Designing a minibinder for a fungal BolA domain protein

A tryptophan sits on a strand of the target site, in a surface that also takes in neighbouring helices and loops. The target is a BolA domain-containing protein from Pezizomycotina, and the binder is a helical miniprotein of 81 residues. All structures are modelled, and all effects on binding are estimates that no experiment has tested.

Target sequence: MDPRLPQTLSNLHINESTPATMASTSGELAETQRITPEVLKSKLIEKLEATHVEIDDKDGCGQMIEAIIVSPQFTKKTTLARHRLVNAALKEEIAAIHAWSPKCHTPEEWEKKKPQA

Starting binder: SEEEEEAGMSPEERILFRAARRLGRRFIRKHPKIWRMLKKIKSKLMKIIIIKRTLERDAERDPEIAEYMYDIIMYLVEKLQ

The predicted pose of the binder on its target:
């Protein structure tokens, strides 16, 4: 059973059959319940004092995400400890993501990557 | 090597690493067909999805797996390199 992908499970269209929700307020969009790159960046800045964040939403649906996170809080920590800090800061968001793959750098490490010959 | 990685760890990090290693080795023994398939997959994100789904099933009866879920995933992904 495990190698098959269900192709007809999305026949529930109640959320998509309410076009007035999307068309009635074109000025400022209401906040969505989805995990977005902006939500992830905002929390990383607030909780980890991140100085640089790149979020790559590989599937366009917020389910498969690669990230580059630069924070001074990663200084003198192993990769394991850095991932634990990130995962604790984003615990609720990561639970909704199928695949989460962060790369965690200190600002010093990040500066060295740019001029590499 | 695993000894080289431990040498650079604080005591707290060693506890986490050893738990992840123990539970990761258990995963490999318990799921040999899945482990063999993971070695053939090139996508890191696909490896993570498969490992996580499998661990979620194991975690239904073992809360230690749920507690160390992402530590186990990281250990297994690194070992697949």
């Amino acid at each position: 059973m495990d190698p098959r992908l269900p192709q007809t499970l999305s026949n529930l269209h109640i959320n998509e059959s309410t076009p007035a929700t999307m068309a009635s307020t074109s000025g400022e969009l209401a906040e969505t319940q989805r995990i977005t790159p902006e939500v992830l960046k905002s929390k990383l800045i607030e909780k980890l004092e991140a100085t640089h964040v790149e979020i790559d939403d590989k599937d366009g649906c917020g389910q498969m995400i690669e990230a580059i996170i630069v924070s001074p809080q990663f200084t003198k920590k192993t990769t394991l400890a850095r991932h634990r800090l990130v995962n604790a800061a984003l615990k609720e968001e990561i639970a909704a993501i199928h695949a989460w793959s962060p790369k965690c750098h200190t600002p010093e490490e990040w500066e060295k990557k740019k001029p590499q010959a | 090597s695993e000894e080289e990685e431990e040498a650079g760890m604080s005591p707290e990090e060693r506890i986490l690493f050893r738990a992840a290693r123990r539970l990761g080795r258990r995963f490999i023994r318990k799921h040999p067909k899945i482990w063999r398939m993971l070695k053939k997959i090139k996508s890191k994100l696909m490896k993570i999805i498969i490992i996580k789904r499998t661990l979620e099933r194991d975690a239904e009866r073992d809360p230690e797996i749920a507690e160390y879920m992402y530590d186990i995933i990281m250990y297994l992904v690194e070992k697949l390199q």

Each mutant is made from, and compared with, the parent sequence, meaning the best design so far. All changes are in the binder.

Problem. Is p.Lys52Phe favourable or unfavourable for binding?

Solution. Strongly unfavourable, by prediction. Lys52, in helix 4, hydrogen-bonds to the backbone of target Ile97. A phenyl ring cannot donate that bond, which may explain why the mutant has no reliable placement.

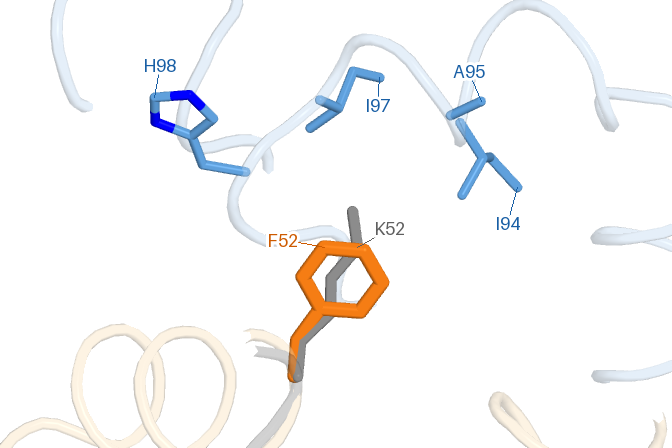
The p.Lys52Phe mutant laid onto the parent pose, with the old side chain gray, the new one orange, and target Ile94, Ala95, Ile97 and His98 blue. The close-ups each come from a single predicted structure, whose polar contacts are dashed; some don't hold up in repeat predictions, and the text doesn't count them.

Problem. Which direction does binding move with p.Leu45Tyr and p.Arg53Ala?

Solution. Downward, in the model. Both lie in helix 4, where Leu45 rests against target Lys58, Met64, Glu66 and Ala99, and Arg53 grazes target His98. The new contacts are uncertain, and this pair alone cannot assign blame.

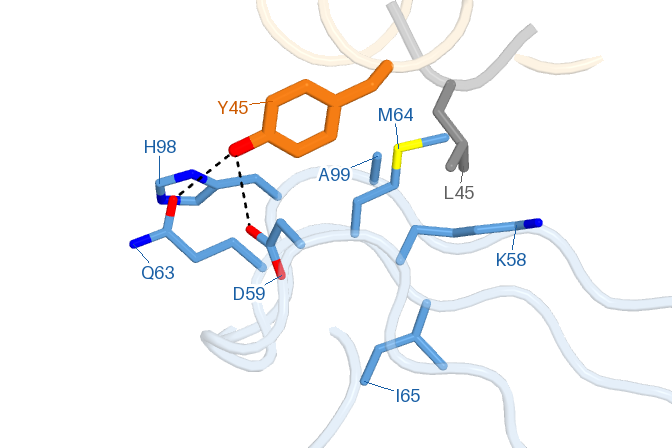
The p.Leu45Tyr change, with target residues including Lys58, Met64 and Ala99.

Problem. Is p.Gly8Pro affinity-enhancing, affinity-reducing or affinity-neutral?

Solution. Affinity-neutral, as computed. Neither residue keeps a contact with the target from this helix 1 position, and the change is not kept.

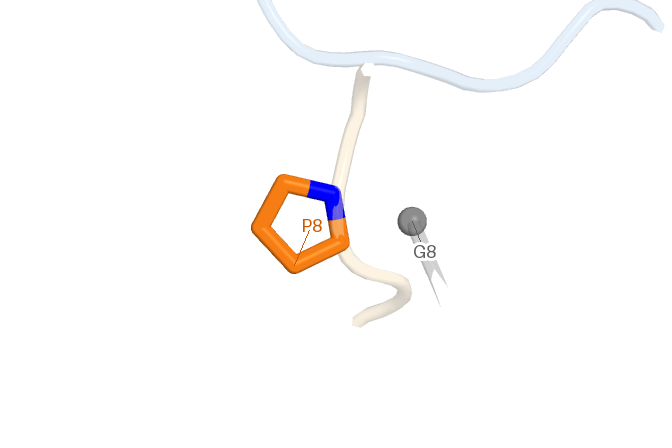
The p.Gly8Pro change, with the old binder laid onto the new pose and no target residue near enough to draw.

Problem. Are p.Glu13Ser and p.Tyr70His together favourable or unfavourable?

Solution. Unfavourable for predicted binding. Glu13 in helix 2 meets target Ala81, and Tyr70 in helix 5 meets target Ile94. Smaller replacements may lose this packing, but the mutant's placement is unsure and neither change is isolated.

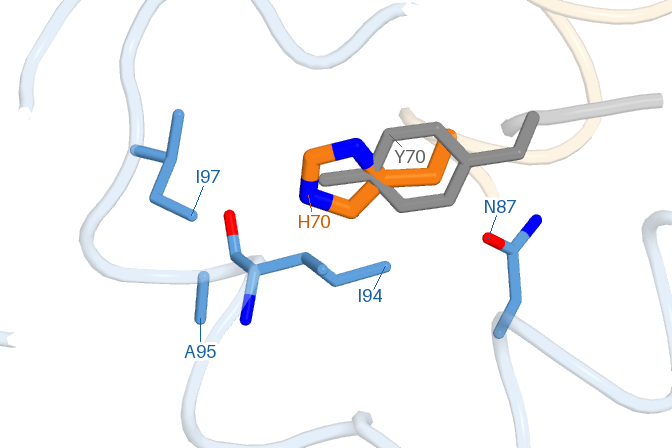
The p.Tyr70His change beside target Asn87, Ile94, Ala95 and Ile97.

Problem. Which way does binding move with p.Arg53Ala alone?

Solution. Nowhere; the prediction stays about flat. Alanine gives up a glancing contact with target His98, which appears dispensable. The parent sequence stands.

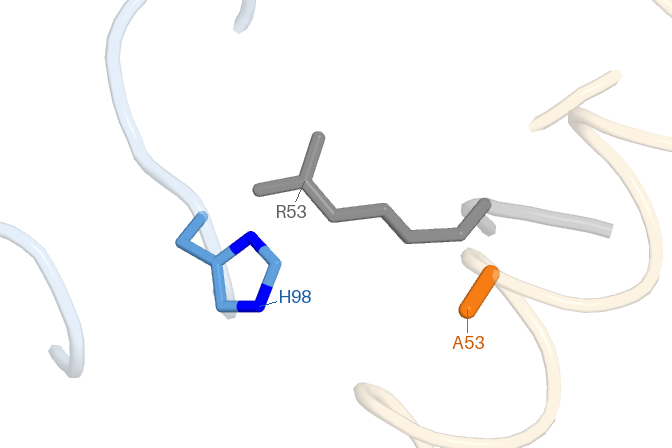
The p.Arg53Ala change near target His98.

Problem. Does p.Leu45Tyr alone enhance affinity, reduce it or leave it unchanged?

Solution. It reduces predicted affinity, so it probably accounts for the earlier pair's loss. Leucine fits against target Met64 and Ala99 and the long side chains of Lys58 and Glu66. Tyrosine yields no dependable pose, perhaps because its rigid ring is the wrong shape.

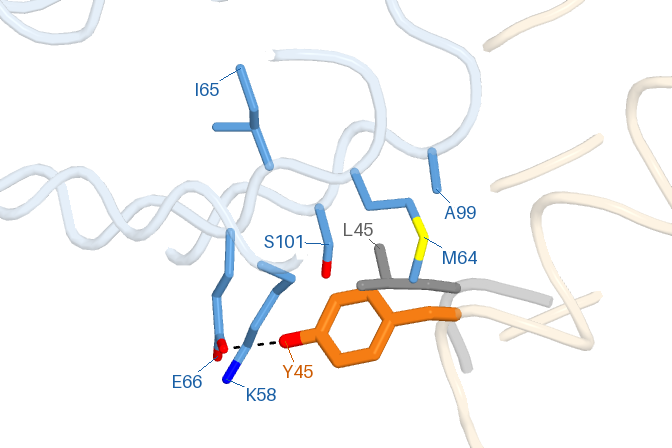
The p.Leu45Tyr change among target Lys58, Met64, Glu66 and Ala99.

Problem. Is p.Leu45His favourable or unfavourable?

Solution. Unfavourable, the model suggests. Leucine's packing again gives way to an uncertain pose. With a smaller polar ring also faring poorly, this patch seems to prefer an aliphatic side chain.

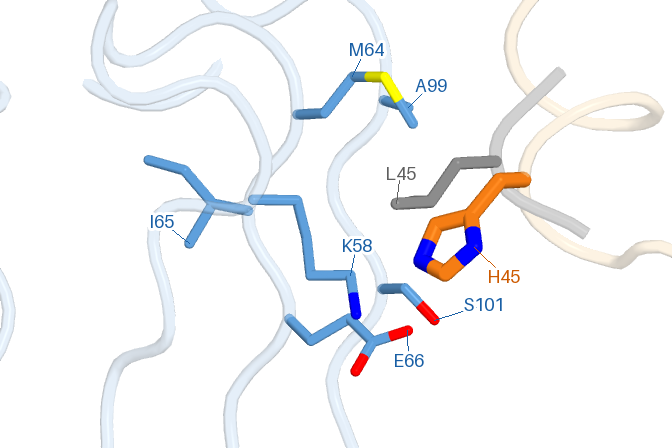
The p.Leu45His change among target Lys58, Met64, Glu66 and Ala99.

Problem. Where does binding go with p.Gly8Tyr and p.Met46Val?

Solution. It is expected to stay level. Position 8 still has no lasting contact, and valine in helix 4 loses methionine's faint touch on target Met64. Binder Tyr70 gains packing against target Asn87 without evident net benefit. Neither change is kept.

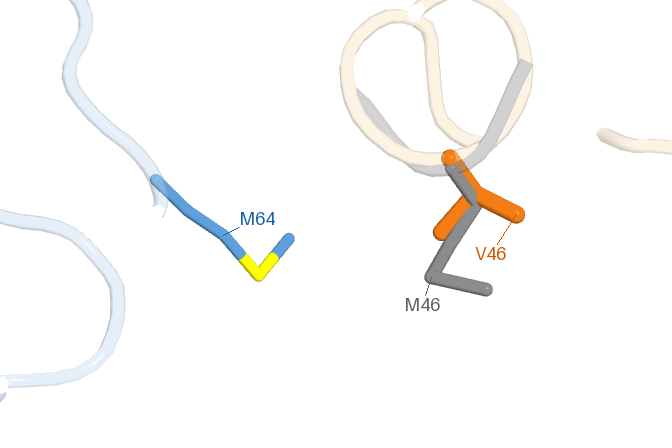
The p.Met46Val change near target Met64.

Problem. Is p.Gly8Tyr with p.Ile48Thr affinity-enhancing, affinity-reducing or affinity-neutral?

Solution. Affinity-reducing, by prediction. Ile48 in helix 4 lies against target Ala99 and Ser101, and the smaller, polar threonine may cover that strand poorly. Position 8 has seemed tolerant, but the changes are not separated and the new pose is doubtful.

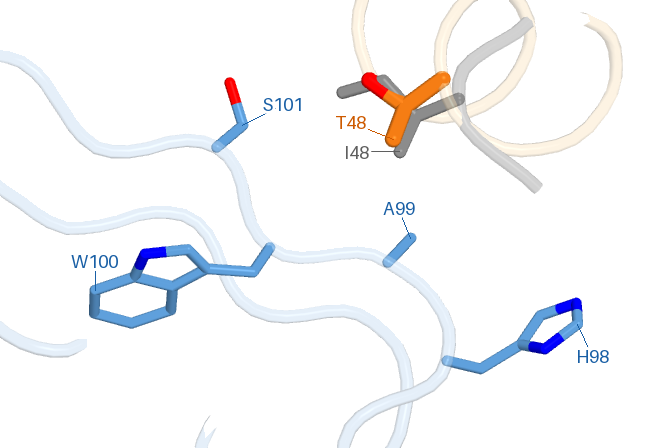
The p.Ile48Thr change beside target His98, Ala99, Trp100 and Ser101.

Problem. Does p.Asp71Ser favour or disfavour binding?

Solution. It disfavours modelled binding. Asp71, in helix 5, forms a salt bridge with target Arg84. The mutant cannot be placed securely, and serine plausibly removes that interaction while offering nothing in exchange.

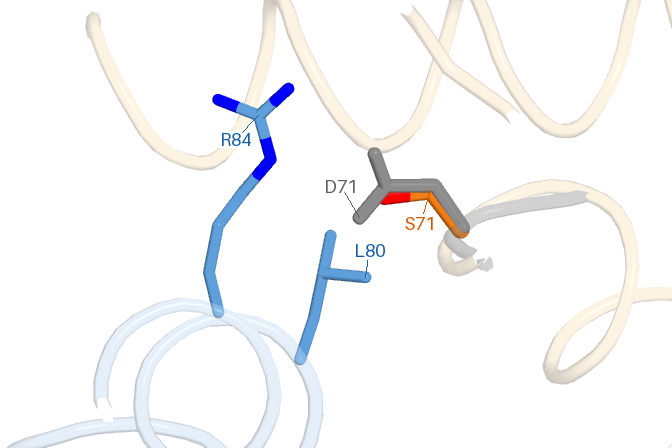
The p.Asp71Ser mutant laid onto the parent pose, with target Leu80 and Arg84.

Problem. Which direction does binding move with p.Asp71Asn?

Solution. Sharply downward, as computed. Asparagine has aspartate's size without its charge, so it too probably leaves the bridge to target Arg84 unreplaced. No trustworthy pose emerges to explain why the loss is larger than with serine.

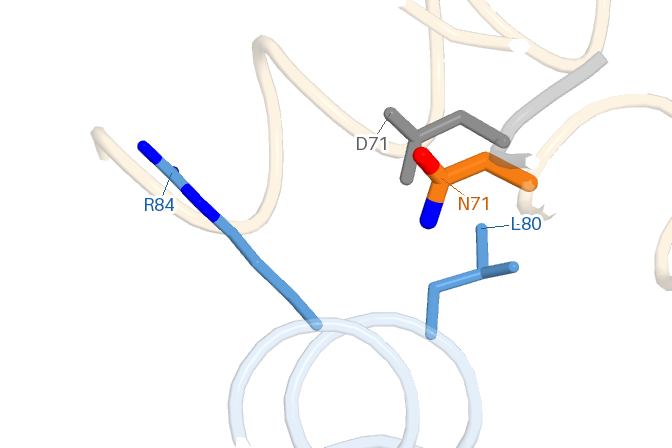
The p.Asp71Asn change beside target Leu80 and Arg84.

Problem. Do p.Ile48Met and p.Tyr70Asn enhance, reduce or preserve affinity?

Solution. They are predicted to reduce it. Packing on target Ala99 and Ser101 may suffer with a flexible methionine, and packing on Ile94 with a short asparagine. The pose is unresolved, and either could be responsible. The starting binder remains the parent sequence.

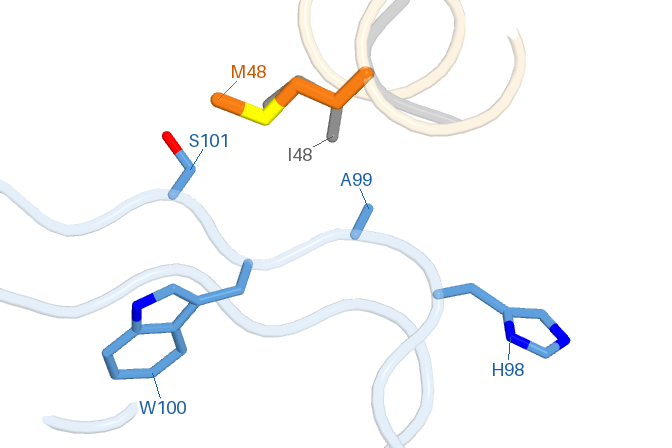
The p.Ile48Met change beside target His98, Ala99, Trp100 and Ser101.

Problem. Are p.Phe17Tyr and p.Asp71Tyr together favourable or unfavourable?

Solution. Strongly favourable, by prediction, and both enter the parent sequence. In helix 2, Phe17 packs against target Leu80, whereas Tyr17 only brushes it. Tyr71 trades the salt bridge for packing on target Leu80 and Arg84 and a hydrogen bond to Asn87. Binder Tyr70 now packs against and hydrogen-bonds to target His83, and binder Lys52 bonds to the backbone of target His98. A large ring with a polar tip may supply what serine and asparagine cannot at position 71, though the credit belongs to the pair.

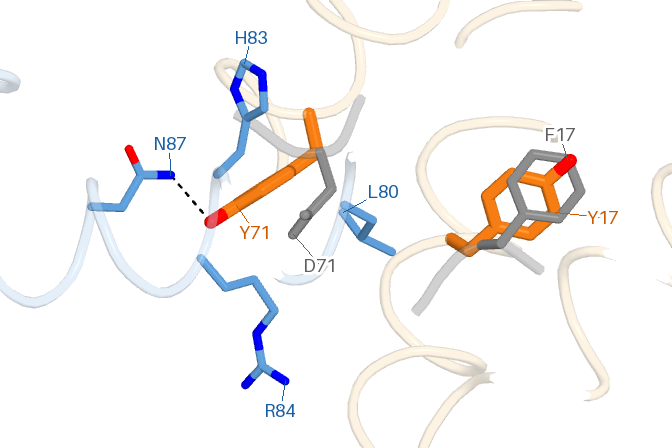
The p.Asp71Tyr and p.Phe17Tyr changes, with target Leu80, His83, Arg84 and Asn87.

Problem. Which way does binding move with p.Met74Leu?

Solution. Upward, in the model, and the change is kept. Met74 in helix 5 contacts target Leu80 and His83, while leucine retains only His83. Binder Tyr71 gains packing on target Asn87, binder Lys52 swaps its backbone bond from target His98 to Ala95, and binder Lys44 stops packing on target Ser101. The less flexible leucine may seat the helix better, but these mixed shifts give no clear cause.

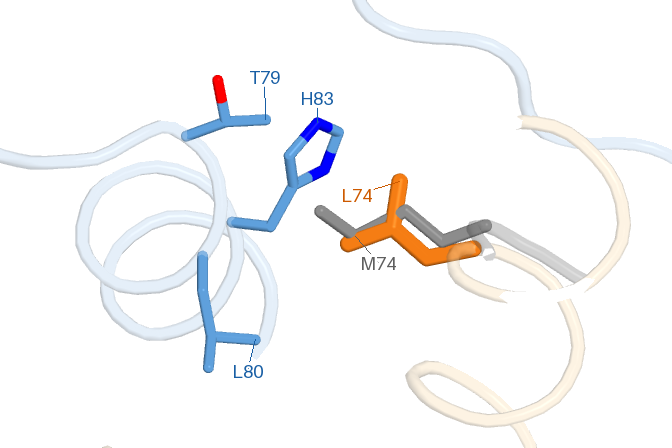
The p.Met74Leu change beside target Thr79, Leu80 and His83.

Problem. Is p.Tyr17Ala affinity-enhancing, affinity-reducing or affinity-neutral?

Solution. Greatly affinity-reducing, as computed, so Tyr17 stays. Its light contact with target Leu80 does not explain so large a loss, or the mutant's uncertain placement. The ring may instead support the binder's own helices.

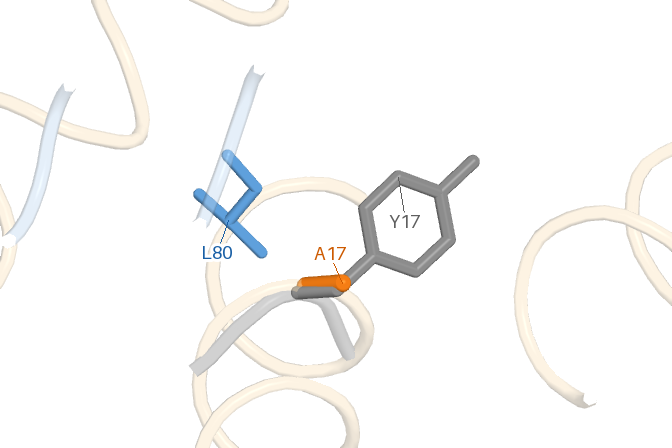
The p.Tyr17Ala mutant laid onto the parent pose, with target Leu80.

Problem. Is p.Ile49Phe favourable or unfavourable?

Solution. Favourable for predicted binding, and it is carried forward. Ile49 in helix 4 touches target Met64, His98 and Ala99. Phenylalanine keeps Met64 and His98, whose sulfur and ring may suit an aromatic partner. Binder Lys52 gains packing on target His98, while binder Lys44 loses its hydrogen bond to target Ser101.

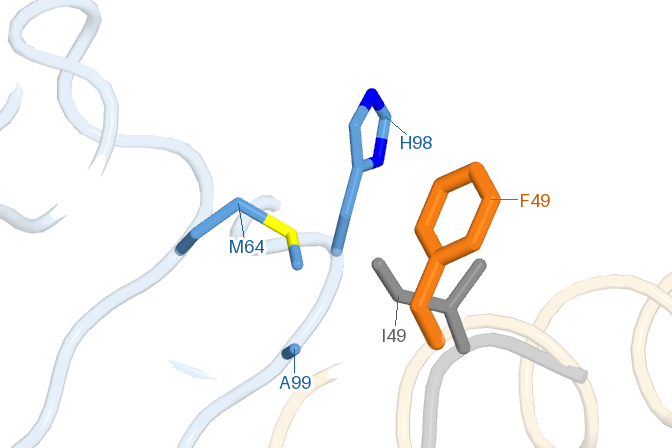
The p.Ile49Phe change beside target Met64, His98 and Ala99.

The best design combines p.Phe17Tyr, p.Ile49Phe, p.Asp71Tyr and p.Met74Leu. It is predicted to bind far better than the starting binder, with a confidently modelled interface.

Final binder: SEEEEEAGMSPEERILYRAARRLGRRFIRKHPKIWRMLKKIKSKLMKIFIIKRTLERDAERDPEIAEYMYYIILYLVEKLQ

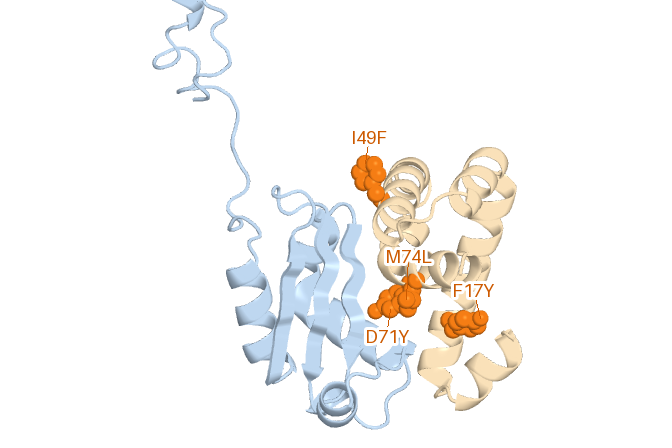
The final complex, with the target pale blue, the binder pale orange and the changed side chains as orange spheres.

Along the target's strands, the predictions favour hydrophobic side chains from binder helix 4: leucine at 45, probably isoleucine at 48, and phenylalanine at 49. They also favour a hydrogen-bond donor at 52, where lysine reaches the backbone of target Ile94, Ala95 and Ile97.

Against the target's helices, they favour leucine at binder position 74 and rings with polar tips at 70 and 71, although the evidence for those tyrosines comes from paired changes. Tyr70 spans target His83, Asn87, Ile94 and the strand tryptophan, Trp100, while Tyr71 covers target Leu80, Arg84 and Asn87. Binder position 17 appears to need a large ring despite its slight contact.

Binder positions 8, 46 and 53 look tolerant of the changes tried. The predictions argue against polar rings at 45, phenylalanine at 52, alanine at 17 and small neutral side chains at 71.